User: The target is a bacterial DUF2442 domain-containing protein, possibly just one domain of it. Where does my antibody Fv sit on it?

Target: MLERLKYLPKIIDAKYIGNFTIEVEFDNGERKRINCRKYLKGKIFEELKDEEKFKEFFIDGYTVCWPNGADIAPETLYLEGENH

Starting design: VH: EVQLVESGGGLVQPGGSLRLSCAASGFNFKYFNMNWVRQAPGKGLEWVGEILTKRNDYTTHYAESVKGRFTISRDDSKNSLYLQMNSLKTEDTAVYYCARIPNRRQPVGGGELASSPWGQGTTVTVSS VL: DIVMTQTPLSLSVTPGQPASISCKSSQSLVLSFGHTFLNWVLQKPGQSPQRLIYEASKRASGVPDRFSGSGSGTDFTLKISRVEAEDVGVYYCMQTYDYPTFGQGTKLEIK

Here is the predicted structure of the unmutated complex.
């Protein structure tokens, strides 16, 4: 459940930093790191437990997406990410 | 494997129209920006234009040389990219390629997804 | 528009010898996290362009390891450690930082 969030997060860049962890940049200039292991649940995420598949993400102009159609809400990455 | 197959090229008179198609397979087409690139006989490569995804309102951008005459569209349900060419000029004679080209507005985190696959091309000849 | 300048425009190489091609951009091709939008494509005689190097230094699938790319920012190099007959064709650098632009091409021939 999303908390009261005044900023509507939008991701503009990201990089893989190892161990299923990504660093993201939001359009407000903030950067956060998120270990994504806890999100790799359910059918669409099962193949992303392979680190090589996980690394092949892209930004669709809004959030982190994978070629199989999986994505993670930018609000989730913003609220659960650690400042960097 | 990623495949891009262009079709619809042919001979057309100056002032005429032609529609090119590109069939995509081997990747989830609807999530990626798509591009047209051309090569005139004996010349280098020239970008023609791009179309963004549904999330980005299918926004298009064009090279100045084709702006107002060419229209890029896509049908995500058919994994197909299109180029409508109107008011053709002899200068538009070229081989036309479709390509998936990641850029700073759709950055890729890693892997070969960051590479830019090309089609085999389709030839457009504009002459009297 | 980002201008891409290739040198040399023509290269004649004895089989088994190295080759080197330079590409310079009019502005940086690097995004904030280090993503580098420089690619090399090869167009063999009578064929369509094929991807060779992406992100300045990464080989596309199926590309032999005698091909290597290097550089960052605005200065980039493609090297072939030992030229073979199948390497003939025209090599283009392509920036994809923004709307794509290409170098003039470098024609590689065997002498």

Advisor: With each chain numbered sequentially, the VH loops cover the target from K55 to D71, mostly loop residues that mix acidic and hydrophobic side chains. CDR-L1 of VL meets the strands around target D13 and E25. All structures and binding effects here are computed estimates, untested by experiment.

User: Does VH L52→G together with VH R104→P improve or worsen binding?

Advisor: It is predicted to worsen it greatly. Neither position contacts the target steadily before or after, though VL H35 loses a hydrogen bond to target D13. Flexible glycine in CDR-H2 or rigid proline in CDR-H3 may disturb loop shape, but their effects cannot be separated.

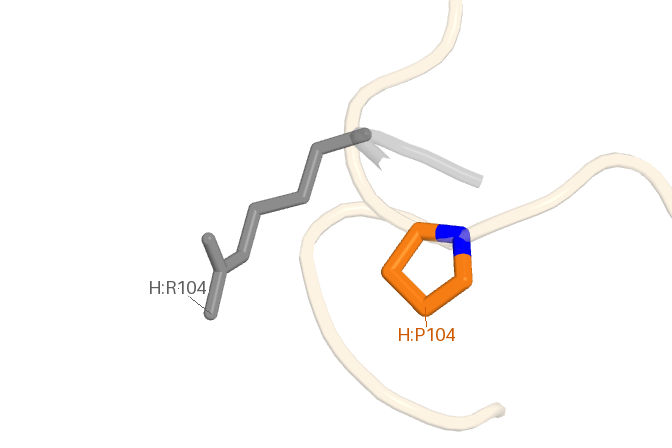
VH R104→P, with the old side chain gray and the new orange; target residues, blue in close-ups, are too distant to appear here. These views use one predicted model apiece and draw its polar contacts as dashes; some don't hold up in repeat predictions, and the text doesn't count them.

User: Does the variant with VH T53→K and VH E112→N lose affinity?

Advisor: Yes, predicted affinity falls. The lysine rests against target D60, which threonine only grazes, but VH N56 loses its hydrogen bond to that residue's backbone. VH position 112 skims target E56 either way. Neither mutation can be blamed alone.

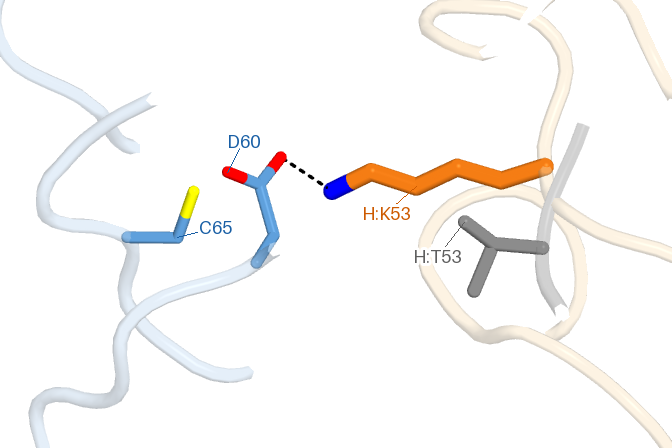
VH T53→K with target D60 and C65.

User: Assume VH L113→N is introduced. Is binding predicted to drop?

Advisor: Yes, it is predicted to drop. This CDR-H3 leucine lies against target E56, F58 and P67, while asparagine makes no lasting contact. A polar amide probably suits that partly hydrophobic patch poorly.

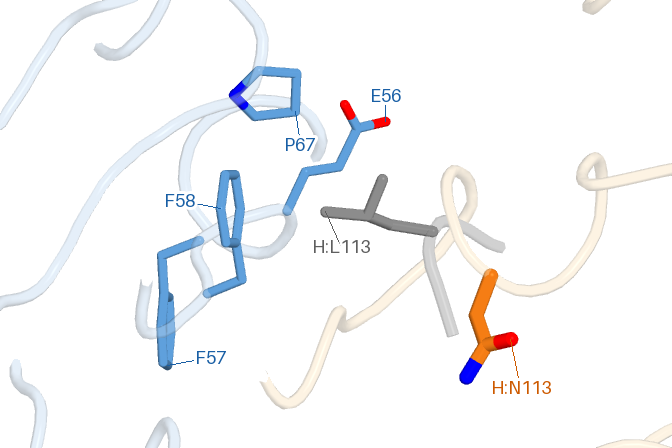
VH L113→N with target E56, F57, F58 and P67.

User: Does VH L113→G help or hurt?

Advisor: It hurts modeled binding. Glycine gives up the same packing, despite gains elsewhere such as a hydrogen bond from VH Y31 to the target G69 backbone. Both replacements suggest that leucine's hydrophobic bulk matters.

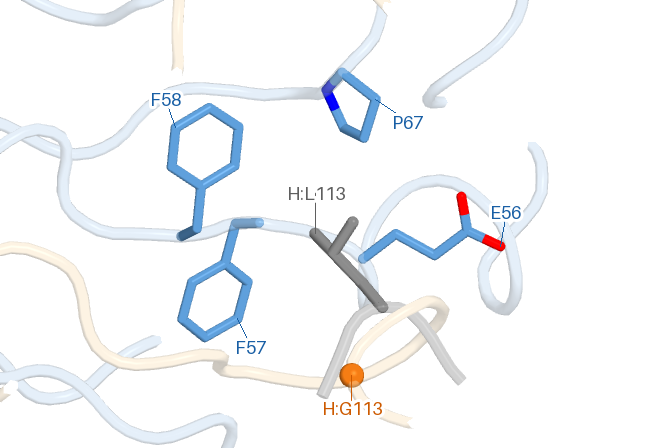
VH L113→G with target E56, F57, F58 and P67.

User: Does the VH P107→L variant lose affinity?

Advisor: No, it gains predicted affinity and becomes the working design. Like proline, this CDR-H3 leucine touches target D13 and I59 and forms a backbone hydrogen bond with I59. VL S32 adds hydrogen bonds to target D13 and R31, while some VH contacts with target F58 and K55 disappear. The more adaptable hydrophobic side chain may let the loops settle better.

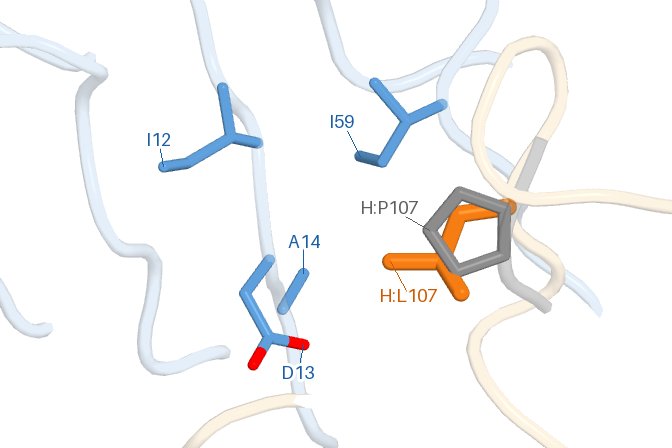
VH P107→L with target I12, D13, A14 and I59.

User: Suppose VH L107→D follows. Is binding expected to drop?

Advisor: Yes, a drop is expected. Aspartate leaves target D13 and I59 for F58, and VH V108 takes over the backbone bond to I59. Repulsion from acidic target D13 plausibly shifts the loop.

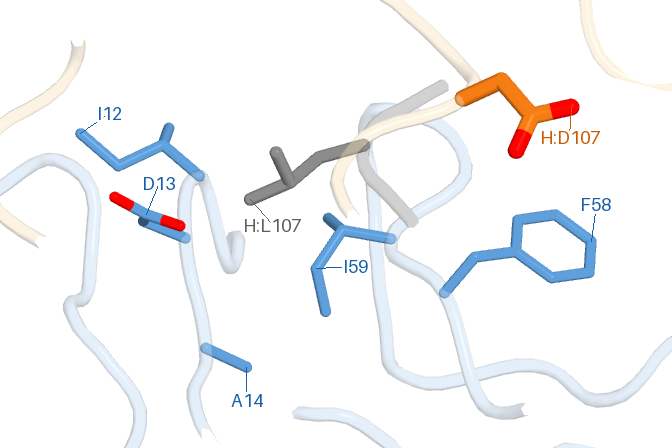
VH L107→D with target I12, D13, A14, F58 and I59.

User: Can you tell me whether VH R55→K improves or worsens binding?

Advisor: It worsens predicted binding sharply. The CDR-H2 arginine lies along target D60 and G61 and forms a salt bridge with D71. Lysine pairs with D60 instead. Positive charge alone seems insufficient, perhaps because reaching D71 takes arginine's longer, forked side chain.

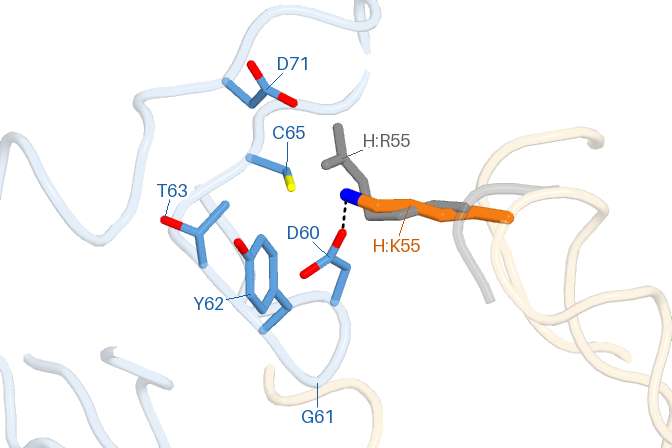
VH R55→K with target D60, G61, Y62, T63, C65 and D71.

User: Does VH N56→S cost affinity?

Advisor: Yes, a loss is predicted. This CDR-H2 asparagine hydrogen-bonds to target D60, whereas serine, probably too short, only brushes it.

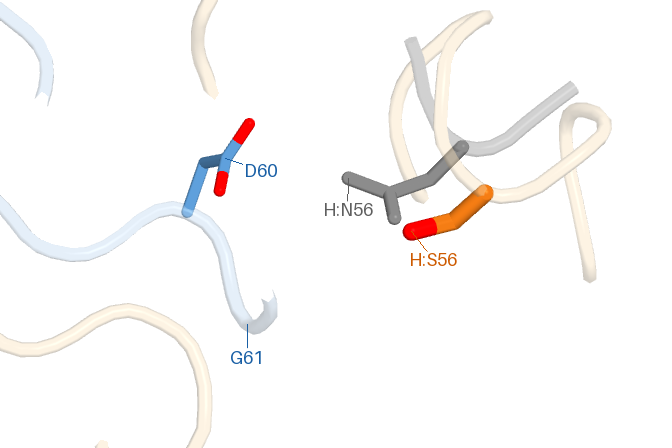
VH N56→S with target D60 and G61.

User: With VH V108→E, is binding predicted to fall?

Advisor: Yes, it is predicted to fall. Both side chains make only glancing contact with target F57 and F58. CDR-H3 gains backbone bonds to target K55, while VL S32 loses one to target D13, so the contacts offer no clear explanation.

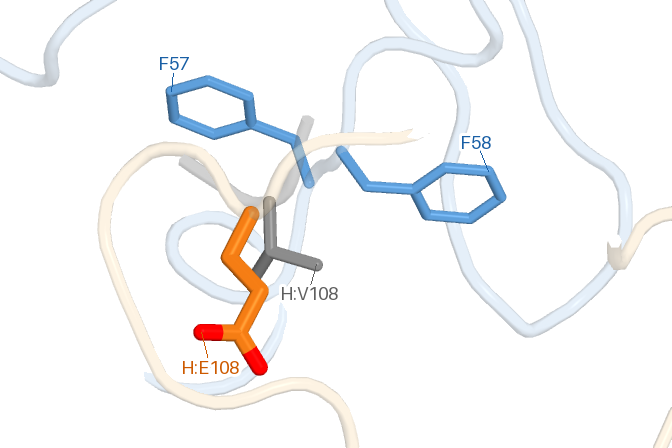
VH V108→E with target F57 and F58.

User: Is binding better or worse with VH G110→Y?

Advisor: Worse, by the prediction. Glycine hardly meets target K55, E56 and F57, while tyrosine settles against Y16 and K55. Added contact does not account for a loss; the loop may need glycine's backbone freedom.

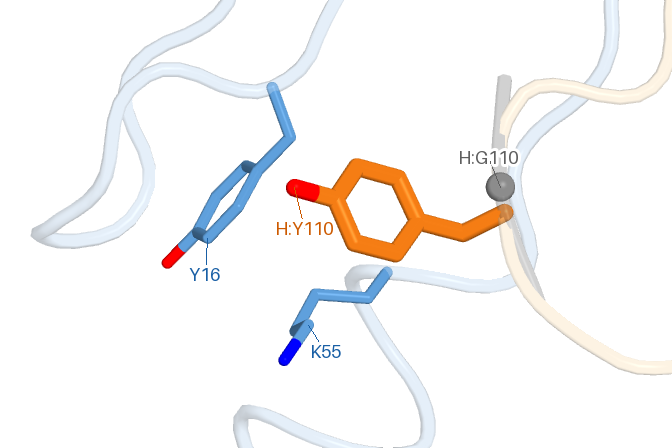
VH G110→Y with target Y16 and K55.

User: Does the VH Y31→S variant lose affinity?

Advisor: Yes, computed affinity declines. The CDR-H1 tyrosine covers target N68 and G69, whereas serine touches F58, and VH F32 loses contact with target P67. The broad ring probably fits this target loop better.

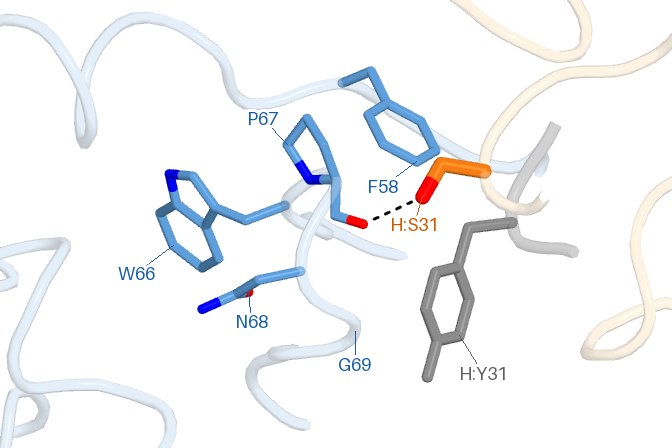
VH Y31→S with target F58, W66, P67, N68 and G69.

User: Assume VH G109→I is introduced. Is binding predicted to drop?

Advisor: No, it is predicted to rise, and the mutation joins the working design. Isoleucine keeps glycine's backbone bond to target F57 and adds packing against A14 and F57. Covering that hydrophobic surface likely outweighs the contact VH L113 loses with target E56.

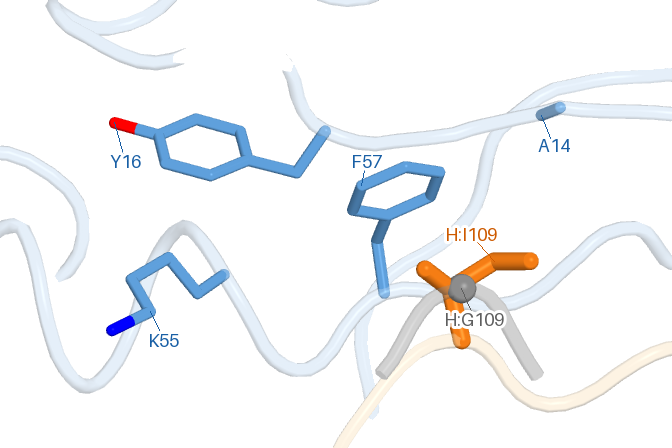
VH G109→I with target A14, Y16, K55 and F57.

User: Does the reversion VH L107→P now improve or worsen binding?

Advisor: It worsens modeled binding. Proline retains the packing and backbone bond with target I59 but loses leucine's contact with D13. Leucine is thus favored with either glycine or isoleucine at VH 109.

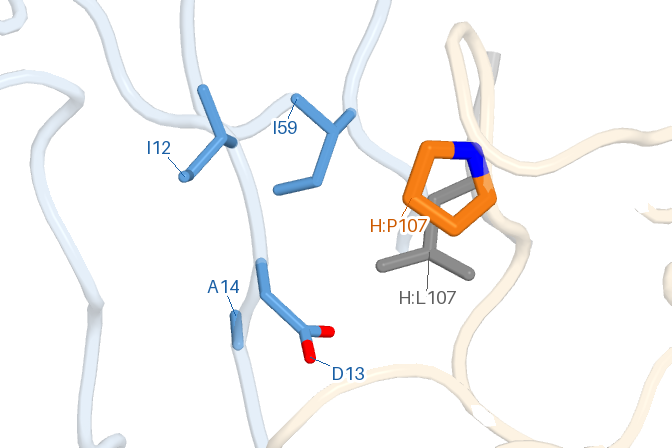
VH L107→P with target I12, D13, A14 and I59.

User: Does the VL T36→I variant lose affinity?

Advisor: No, predicted affinity is about the same. Neither residue at this CDR-L1 position holds a target contact, although VL H35 gains a hydrogen bond to target D13. The mutation is not kept.

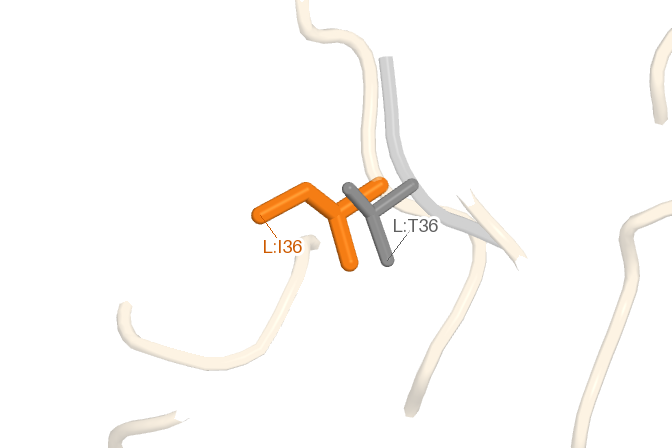
VL T36→I, with no target residue near enough to draw.

User: Suppose VL A60→D is made. Is binding expected to weaken?

Advisor: Yes, it is expected to weaken. This CDR-L2 position is off the interface in both forms. VH T53 loses a hydrogen bond to target D60, and VH R55 loses packing against target G61 and C65, but the link to the mutation is unclear.

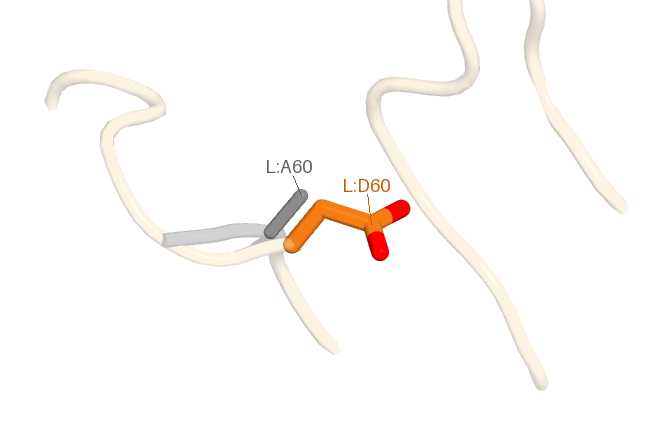
VL A60→D, with no target residue close enough to show.

User: Does VH R55→W strengthen or weaken binding?

Advisor: It weakens predicted binding greatly. Arginine contacts target D60, G61 and C65 and pairs with D71, while tryptophan merely grazes D60. VH T53 and N56 also lose hydrogen bonds to target D60. As with lysine, the missing D71 salt bridge is a likely cause.

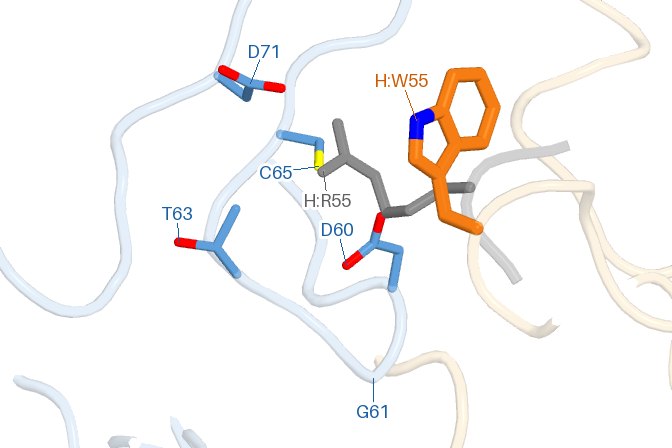
VH R55→W with target D60, G61, T63, C65 and D71.

User: Does the variant combining VH G111→N and VL A60→D lose affinity?

Advisor: No, it gains predicted affinity, and both mutations enter the working design. VH 111 goes from no stable contact to a backbone hydrogen bond with target E56, while VL 60 stays off the interface. VH R105, G110 and E112 add backbone bonds to target G61, F57 and E56 respectively, though VH T53 and N56 lose their bonds to target D60. Since VL A60→D alone is unfavorable, VH G111→N probably drives the gain, but it is never assessed by itself.

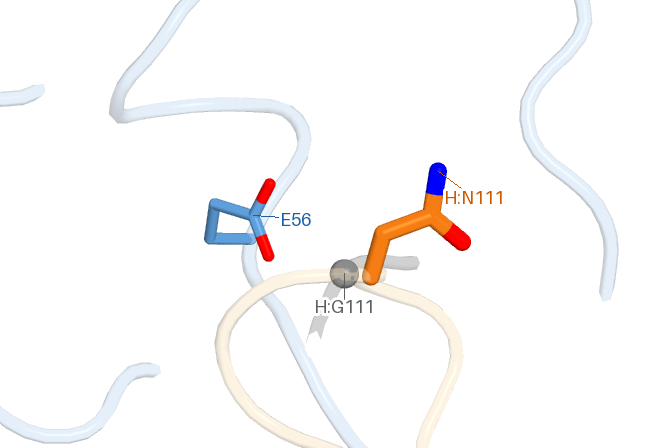
VH G111→N with target E56.

User: Assume VL Y99→F is introduced. Is binding predicted to drop?

Advisor: No, it is predicted to stay roughly level. Neither ring at this CDR-L3 position steadily engages the target, so the hydroxyl appears to matter little. The working design keeps tyrosine.

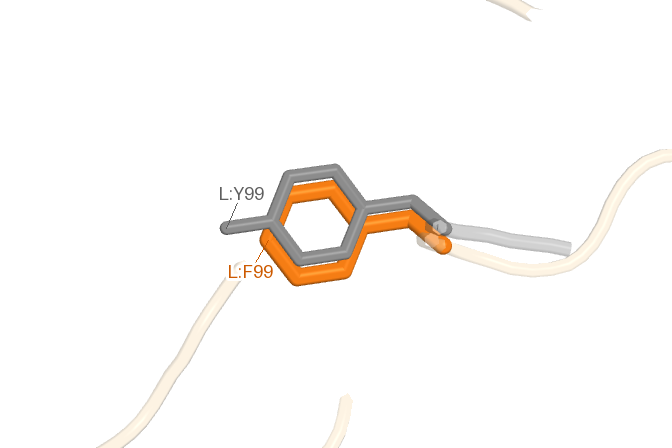
VL Y99→F, with no target residue within drawing range.

User: Which design is best overall?

Advisor: The one carrying VH P107→L, G109→I and G111→N with VL A60→D. It is predicted to bind far better than the start, and its interface is modeled with confidence.

Final design: VH: EVQLVESGGGLVQPGGSLRLSCAASGFNFKYFNMNWVRQAPGKGLEWVGEILTKRNDYTTHYAESVKGRFTISRDDSKNSLYLQMNSLKTEDTAVYYCARIPNRRQLVIGNELASSPWGQGTTVTVSS VL: DIVMTQTPLSLSVTPGQPASISCKSSQSLVLSFGHTFLNWVLQKPGQSPQRLIYEASKRDSGVPDRFSGSGSGTDFTLKISRVEAEDVGVYYCMQTYDYPTFGQGTKLEIK

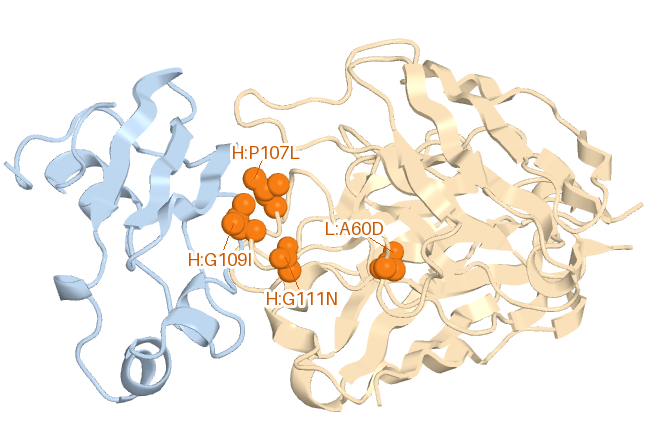
The final complex, with the target pale blue, the binder pale orange and the mutated side chains as orange spheres.

User: What does this target want from a binder?

Advisor: The predictions favor a CDR-H3 whose backbone hydrogen-bonds along target E56 to G61. They prefer hydrophobic side chains at VH 107, against target D13 and I59; at VH 109, against target A14 and F57; and at VH 113, near target F57 and P67. Asparagine at VH 111 is favored in company with VL D60.

Outside that loop, they favor arginine at VH 55 for target D60 and D71, asparagine over serine at VH 56, and tyrosine's ring at VH 31 over target P67 to G69. VL S32 hydrogen-bonds to the target's strands and VL F33 lies across them, though no variant probes either.

Above all, the predictions argue against replacing VH R55 or combining VH L52→G with R104→P. They also disfavor acidic residues at VH 107 and 108, tyrosine's bulk at VH 110, and a tiny or polar residue at VH 113.